# Shaping a nanobody for an AlpA family protein

The target is an AlpA family phage regulatory protein from Pseudomonadaceae.

Target sequence: MKQKKPANPPAPLLFTMAEVMELLKYKSRQAVYDLLRRDETFPRPRRTPTGYLVWLSAEVFAWVSALPVAEFTGADAIEAHALRELEAAR

Starting nanobody, numbered sequentially along the chain: QVQLAESGGGLVQAGGSLRLSCAASGRISSFDAMGWFRQAPGKERDFVAGIIISKGYTYYADSVKGRFTITRDNYKNTLYLQMDSLKPEDTAVYYCKGIRIGSGGIVLYAVWGQGTLVTVSS

Backbone model:
């Protein structure tokens, strides 16, 4: 048997909407729906028998891990720097 | 920005074990996710294992599941990869990566280490 430690909780197989929002730093469910609509590469959810949307957590992790670093140029680079400063200050 | 440095690579016989370390120059909690990737000569860099830093959730490529274990130590600011039951096909340069996710699901920055070579002989 592998060495047991008081360690990380086991990863959930599924993410709820709230967990997707937490990882991707979204403030609303609408932002996730907008992502699903505009980006075919974002994982499609499944619906539980009780009607909740859920995602395979490994798919969400793989998707965010494969995203390129956001690129900004010119005036956009100035705005991107400001956004990063605001994000760091939170 | 936090820098990453891998260590622990080397030559090992098939069936053996190695533990890789990825030391951060600052707090690993500055990343939202970290992971290990590997690149064999002439091949693309492949995902091996990853972790969501805040929650400790771990993810593995199918080829290593059950053999490799990713962990982190927030006090030492170090990410680890325990590699057991090594096979010759695990031979590669292993890289550590960290990402910071910004509002709206963008990757604000990503940091790679320099890599550490693992050679598994038959």
């Amino acid at each position: 048997m592998k060495q047991k430690k008081p360690a990380n909780p086991p990863a959930p197989l599924l993410f709820t909407m709230a967990e997707v929002m937490e990882l991707l730093k979204y403030k609303s469910r609408q932002a996730v729906y907008d992502l699903l609509r505009r980006d075919e590469t974002f994982p499609r959810p499944r619906r539980t028998p009780t009607g909740y949307l859920v995602w395979l957590s490994a798919e969400v992790f793989a998707w965010v891990s494969a995203l390129p670093v956001a690129e900004f140029t010119g005036a956009d680079a100035i705005e991107a720097h400001a956004l990063r400063e605001l994000e760091a200050a939170r | 920005q936090v820098q990453l440095a891998e260590s622990g690579g080397g030559l090992v016989q098939a069936g053996g074990s190695l533990r890789l370390s990825c030391a951060a120059s600052g707090r690993i909690s500055s990343f939202d996710a970290m992971g290990w990737f590997r690149q064999a000569p002439g091949k693309e860099r492949d995902f091996v294992a990853g972790i969501i830093i805040s929650k400790g959730y771990t993810y593995y490529a199918d080829s290593v599941k059950g053999r490799f274990t990713i962990t982190r130590d927030n006090y030492k600011n170090t990410l680890y990869l325990q590699m057991d039951s090594l096979k010759p096909e695990d031979t590669a340069v292993y890289y550590c990566k960290g990402i910071r996710i910004g509002s709206g699901g963008i990757v604000l920055y990503a940091v790679w280490g320099q890599g550490t070579l693992v050679t598994v002989s038959s």

Every structure and effect described here comes from a computer model's assessment of the interface, not from measurement.

## The CDR2 side

The first step, G50P, is predicted to compromise affinity for the target. The nanobody's Gly50, in CDR2, only grazes the target's Phe61, and with proline there the model cannot place the nanobody reliably. Little direct contact is at stake, so the likelier problem is the backbone: proline restricts its angles and removes a hydrogen-bond donor. The starting design remains the baseline.

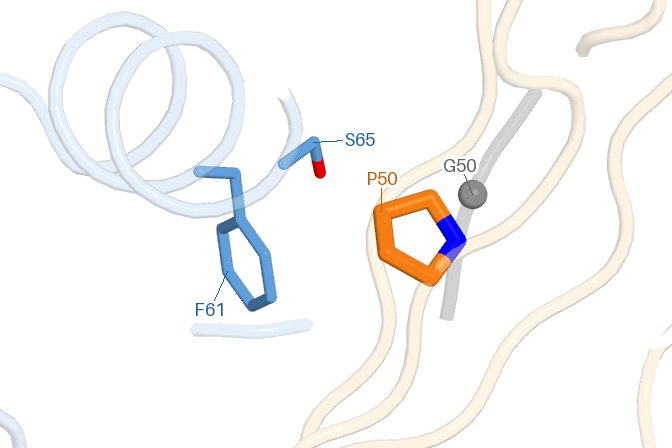
G50P near the target's Phe61 and Ser65, with the old side chain in gray, the new one in orange and target residues in blue. The close-ups each come from a single predicted structure, whose polar contacts are dashed; the description keeps to bonds found in a majority of the models.

Next comes Y57S, and judged against the baseline, its modelled hold on the target is far looser. Tyr57 in CDR2 lies against the target's Pro9, Ala11, Pro12 and Phe15. Aromatic rings stack well on prolines, and serine is probably much too small and polar to cover this patch. No dependable binding position emerges, and the change is dropped.

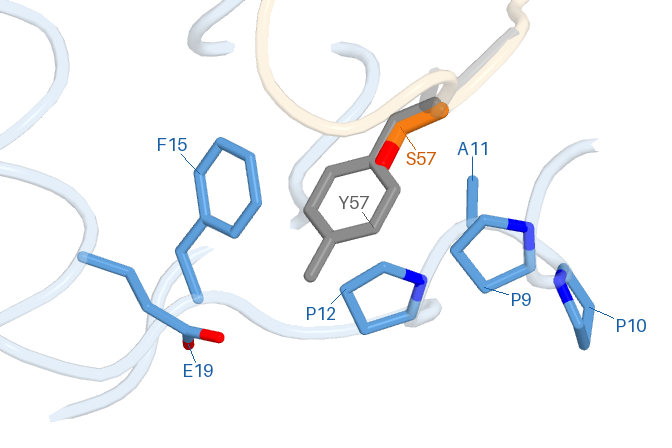
Y57S laid onto the earlier pose, beside the target's Pro9, Ala11, Pro12 and Phe15.

If the nanobody acquires Y59D and I99G together, the complex is expected to be much less stable. Tyr59 in CDR2 rests on the target's Ala11, Ser57, Ala58 and Phe61, while Ile99 in CDR3 just brushes its Val64 and Ser65. A charge on a mostly nonpolar surface could hurt, as could a more flexible CDR3. The variant's placement is uncertain, neither change can be singled out, and both are discarded.

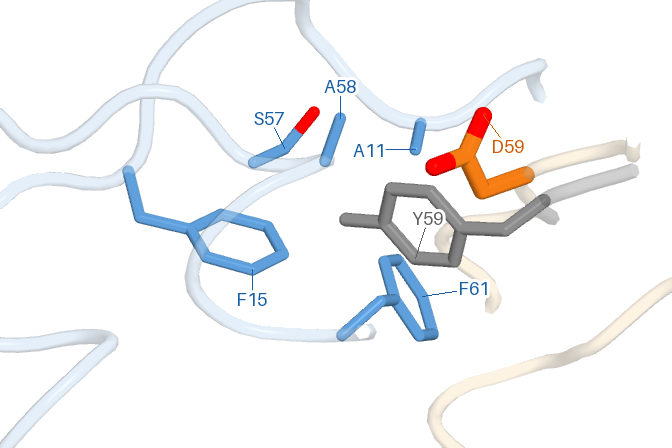
Y59D with the target's Ala11, Phe15, Ser57, Ala58 and Phe61.

With K55P, the nanobody is a predicted hit comparable to the baseline. Lys55 in CDR2 forms a salt bridge with the target's Glu22, whereas proline makes only glancing contact with the target's Pro9. The bridge seems to contribute little, as is common for charge pairs exposed to water. With nothing gained, Lys55 stays.

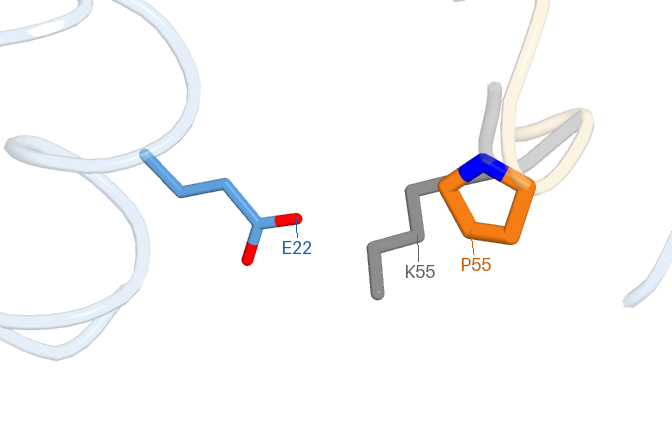
K55P and the target's Glu22.

Taken as a pair, Y57M and S103K appear in the model to disfavor binding strongly. Methionine replaces the ring on the target's proline-rich patch with a flexible chain. In CDR3, Ser103 sits at the fringe of the target's Leu24 and Lys25, so lysine there could bring two positive charges together. Either might explain why the model settles on no clear arrangement, and neither is kept.

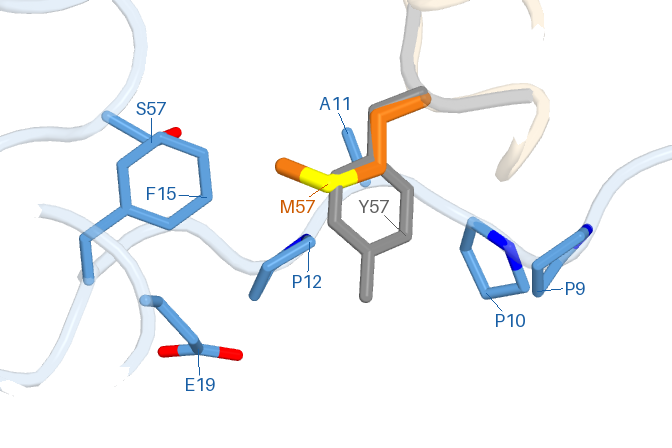
Y57M laid onto the earlier pose, near the target's Pro9, Ala11, Pro12 and Phe15.

The I51W change is predicted to compromise affinity severely. Ile51 in CDR2 makes only faint contact with the target's Asn8 and Phe61, and the tryptophan variant cannot be positioned with confidence. This side chain typically points into a nanobody's own body, so a bulky ring may distort the loop. The baseline stands.

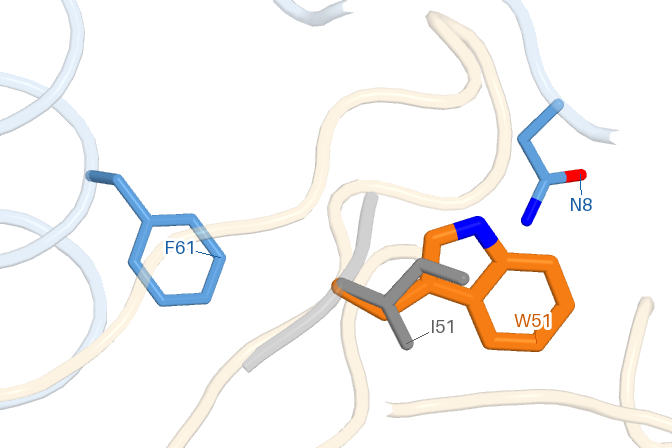
I51W laid onto the earlier pose, with the target's Asn8 and Phe61.

Next to the baseline, the Y59F variant has a firmer computed hold on the target. The nanobody's Phe59 meets the same target residues as the tyrosine did: Ala11, Ser57, Ala58 and Phe61. The contacts alone therefore don't explain the gain, but the hydroxyl has no evident hydrogen-bond partner on the target, and removing it may make the ring cheaper to bury. Y59F joins the baseline.

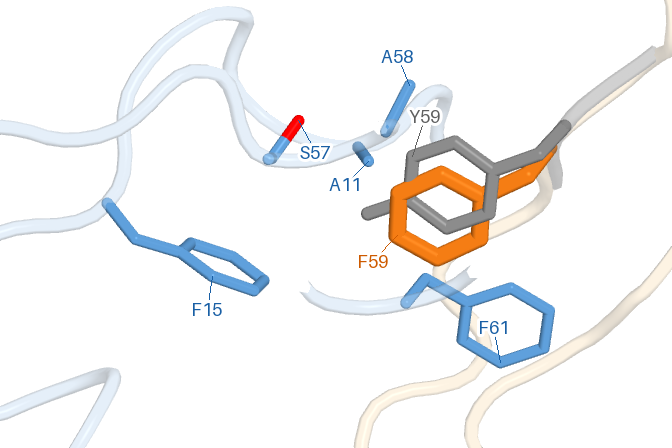
Y59F among the target's Ala11, Phe15, Ser57, Ala58 and Phe61.

## Along CDR3

Should the nanobody take on R100S, the modelled complex becomes less stable. Arg100 has mixed surroundings in the baseline, forming a salt bridge with the target's Glu87 while sitting near the like charge of its Lys25. Serine hardly reaches Glu87, and the nanobody's Ile101 also loses contact with the target's Leu23. This comparison cannot tell us whether either loss causes the decline. Arg100 is retained.

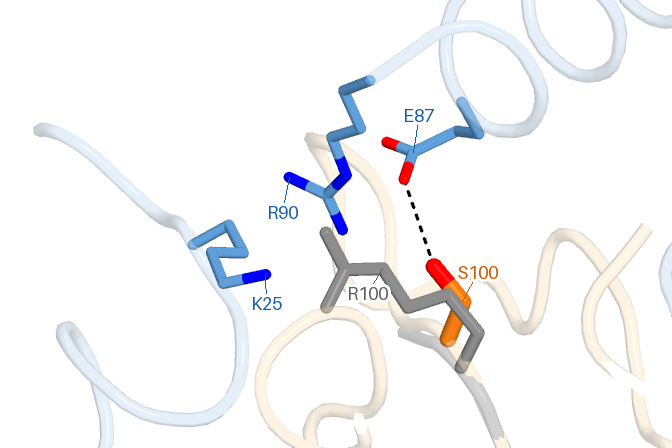
R100S with the target's Lys25, Glu87 and Arg90.

Carrying L108F, the nanobody is predicted to be a much weaker hit than the baseline. Its Leu108 leans on the target's Leu83 and makes a backbone hydrogen bond to the target's Arg84. Phenylalanine is also hydrophobic, but its wide, rigid ring may not fit where leucine does. The model finds no trustworthy placement, so leucine stays.

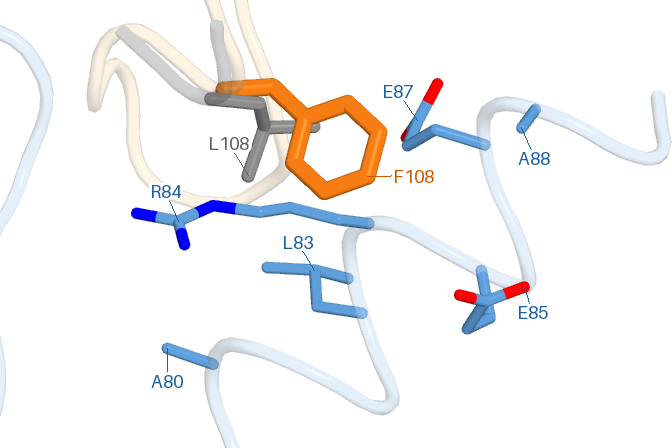
L108F laid onto the earlier pose, near the target's Leu83, Arg84 and Glu87.

On its own, Y57I, back in CDR2, appears to be heavily unfavorable for predicted binding. Tyr57 covers the target's Ala11, Pro12 and Phe15 in this baseline, and with isoleucine the binding position is again uncertain. Serine, methionine and isoleucine have now all appeared here in much poorer variants, although methionine had a companion change. Hydrophobicity alone seems insufficient, suggesting that the patch wants a broad, flat ring. Tyr57 remains.

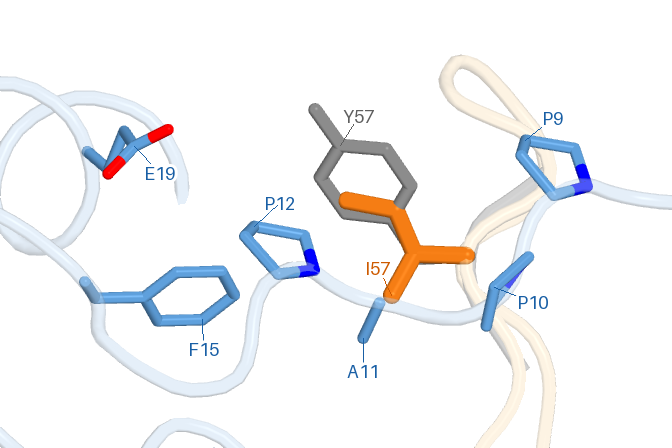
Y57I laid onto the earlier pose, beside the target's Ala11, Pro12 and Phe15.

The S103M change sharply compromises computed affinity. The nanobody's Ser103 only skims the target's Lys25, yet methionine leaves the model unsure where the nanobody sits. So light a contact doesn't explain so large a loss. Perhaps this turn of CDR3 needs a small residue, which would also fit the earlier lysine variant. Serine is kept.

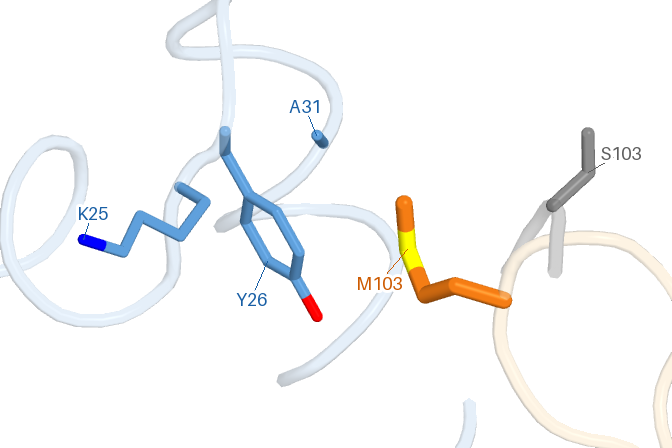
S103M near the target's Lys25, Tyr26 and Ala31.

Compared with the baseline, I101L gives a far looser predicted hold. The nanobody's Ile101 nestles against the target's Leu23, Leu24 and Val64, with a backbone hydrogen bond to its Lys25. Leucine keeps that bond and the Val64 contact but loses both target leucines, and the nanobody's Ile52 parts from the target's Phe15. The two side chains are isomers, so shape probably matters here, with isoleucine's branch next to the backbone giving the better fit. The change is set aside.

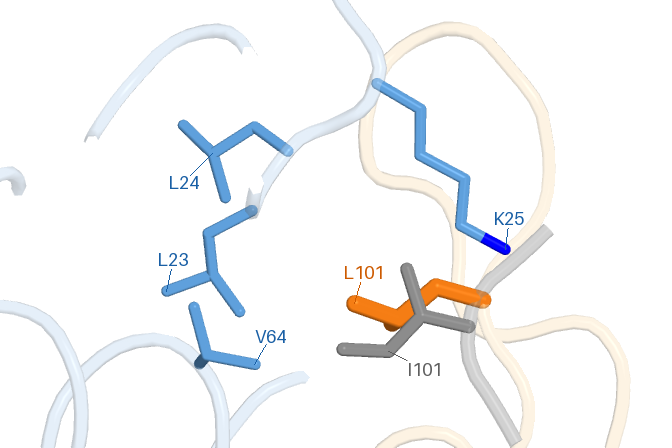
I101L with the target's Leu23, Leu24, Lys25 and Val64.

## Where CDR1 and CDR3 meet the target

Assuming the nanobody acquires A33E, the complex is predicted to be less stable. Ala33 in CDR1 touches the target's Phe61. Glutamate keeps that contact, reaches the target's Val64 and hydrogen-bonds to its Ser65. Meanwhile, the nanobody's Ile101 loses the target's Leu23, and its Gly104 loses a backbone hydrogen bond to the target's Tyr26. Burying a charge among nonpolar groups probably costs more than the new contacts repay, and the baseline holds.

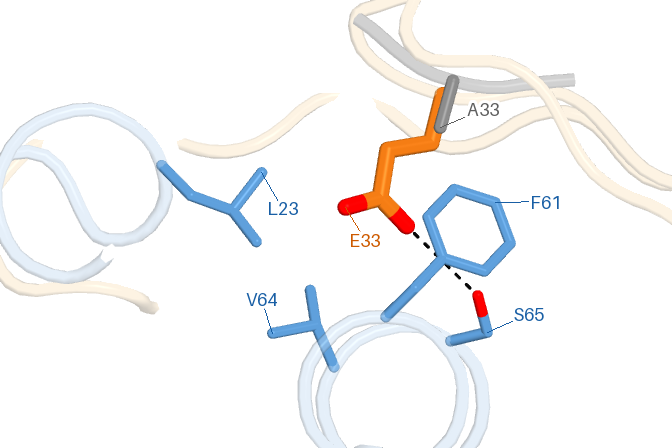
A33E among the target's Leu23, Phe61, Val64 and Ser65.

With R100G, the nanobody comes out as a comparable hit to the baseline in the prediction. Glycine makes no lasting target contact, giving up both the bridge to the target's Glu87 and the repulsion from its Lys25. The nanobody's Ile52 and Ile101 also slip off the target's Phe15 and Leu23, respectively. The salt bridge thus looks dispensable, and the contacts don't explain why serine fares worse than glycine. Arg100 stays.

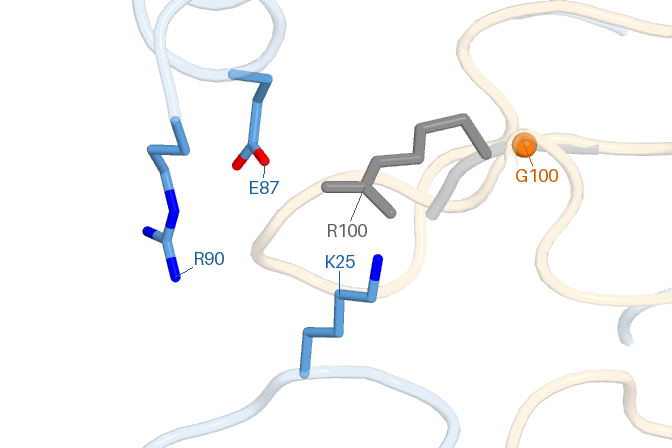
R100G with the target's Lys25, Glu87 and Arg90.

By itself, D32N appears to disfavor binding in the model. Asp32 in CDR1 forms a salt bridge with the target's Lys25, which the similarly sized but neutral asparagine only grazes. The nanobody's Ile52 also loses the target's Phe15, and its Ile101 loses the target's Leu23 and Leu24. This charge pair may help seat the neighbouring hydrophobic contacts, and Asp32 is retained.

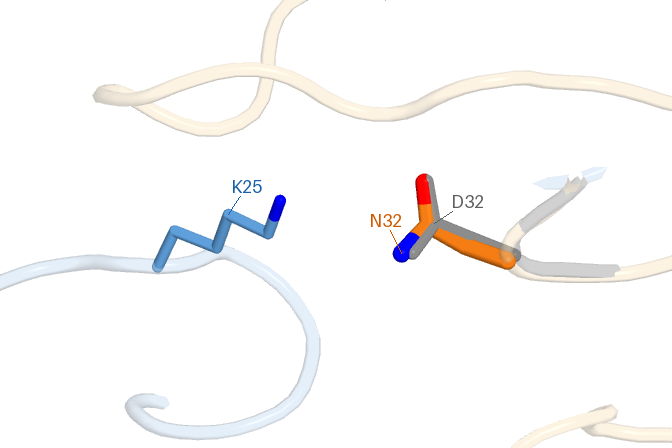
D32N and the target's Lys25.

The A33I change boosts predicted affinity. Where the nanobody's alanine touches only the target's Phe61, isoleucine also reaches its Leu23 and Val64. The nanobody's Ile101 gives up Leu23, but its Ile99 now presses against the target's Ser65. Set beside the glutamate variant, this suggests spare room that is best filled with a nonpolar side chain. A33I is carried forward along with Y59F.

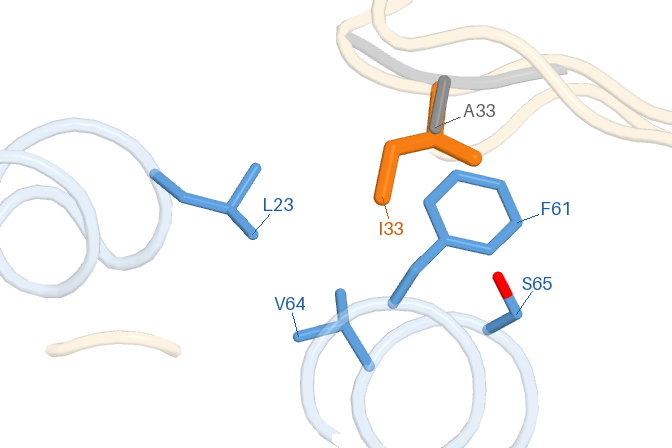
A33I among the target's Leu23, Phe61, Val64 and Ser65.

## Around the target's Phe15 and Phe61

Judged against the updated baseline, the variant with K55F and F59W has a far looser modelled hold. The nanobody's Phe55 rests against the target's Glu22 in place of the salt bridge. Its Trp59 keeps all of phenylalanine's partners, adds the target's Phe15 and hydrogen-bonds to the target's Ser57. These richer contacts don't account for the decline. An oversized ring at 59 or a greasy one beside glutamate could be responsible, and both changes are dropped.

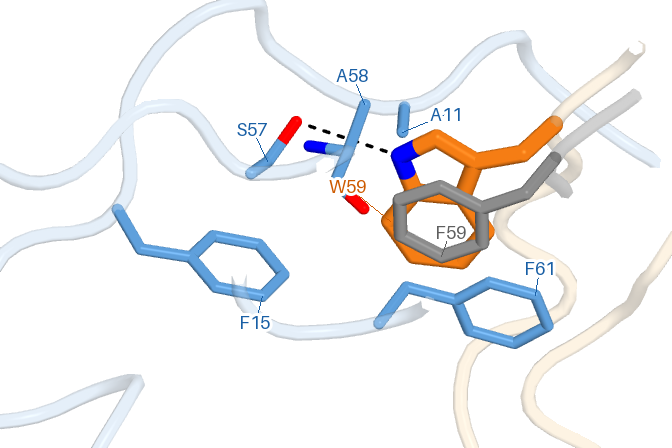
F59W with the target's Ala11, Phe15, Ser57, Ala58 and Phe61.

If S30G and I52M go in together, the complex is expected to be less stable. Ser30 in CDR1 has only a marginal contact with the target's Arg90, which glycine loses. Ile52 in CDR2 spans the target's Phe15, Leu23 and Phe61, but methionine holds only Leu23, and the nanobody's Ile101 loses the target's Leu24. The thinner packing is a plausible cause, though the glycine could contribute too. Neither change is kept.

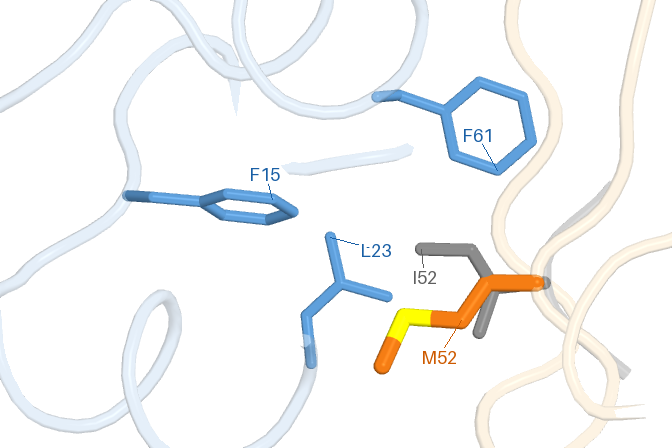
I52M with the target's Phe15, Leu23 and Phe61.

With I52W and I99L, the nanobody is a stronger predicted hit than the baseline. Its Trp52 keeps the target's Phe15, Leu23 and Phe61 and extends to Glu22, while its Leu99 meets the target's Ser65 as isoleucine did. The nanobody's Ile33 and framework Phe37 gain contact with Ser65, and Phe37 also reaches the target's Ala66. In exchange, the nanobody's Tyr57 loses Phe15, and its Ile101 stops packing against the target's Lys25 and Val64. The pair may seat the nanobody more snugly against the helix bearing Phe61, but the credit cannot be divided. Both changes are kept.

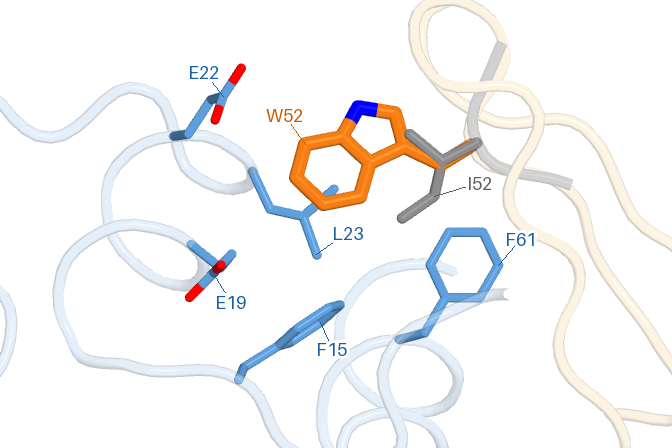
I52W among the target's Phe15, Glu19, Glu22, Leu23 and Phe61.

## What this target wants

The best design overall combines A33I, I52W, Y59F and I99L. It is predicted to bind far better than the starting nanobody, and the model is confident about its interface.

Final sequence: QVQLAESGGGLVQAGGSLRLSCAASGRISSFDIMGWFRQAPGKERDFVAGIWISKGYTFYADSVKGRFTITRDNYKNTLYLQMDSLKPEDTAVYYCKGLRIGSGGIVLYAVWGQGTLVTVSS

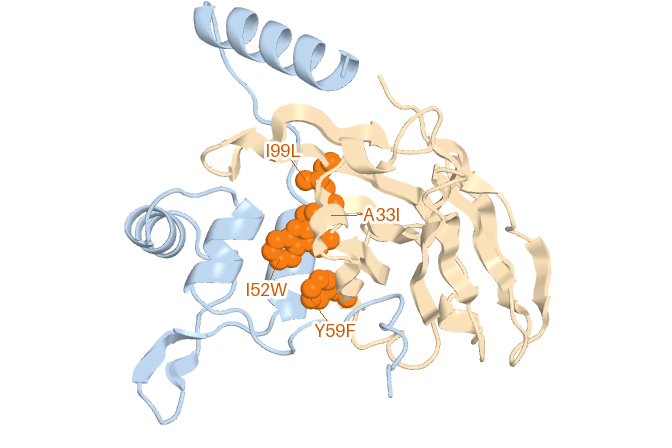
The whole final complex, with the target in pale blue, the nanobody in pale orange and the side chains that differ from the start as orange spheres.

The predictions favor close, nonpolar coverage of the target's Phe15, Leu23, Phe61 and Val64. On the nanobody, that means a branched hydrophobe at 33, phenylalanine at 59 and, tested only as a pair, tryptophan at 52 with leucine at 99. Framework Phe37 and Phe47 extend this surface around the target's Ser65.

They also favor keeping the nanobody's Tyr57 on the target's proline-rich stretch and its Asp32 opposite the target's Lys25. CDR3 does best with isoleucine at 101, a small serine at 103 and leucine at 108, and it lies along the target through backbone hydrogen bonds from residues 101, 104, 105, 107 and 108. The salt bridges from the nanobody's Lys55 and Arg100 look optional, though the choice of replacement can matter.

In the nanobody, the modelled results argue against a negative charge at 33, a non-aromatic residue at 57, proline at 50 and extra bulk at 51, 103 or 108. Added contacts are not enough in themselves: the predictions favor side chains that match both the shape and the polarity of the surface they cover.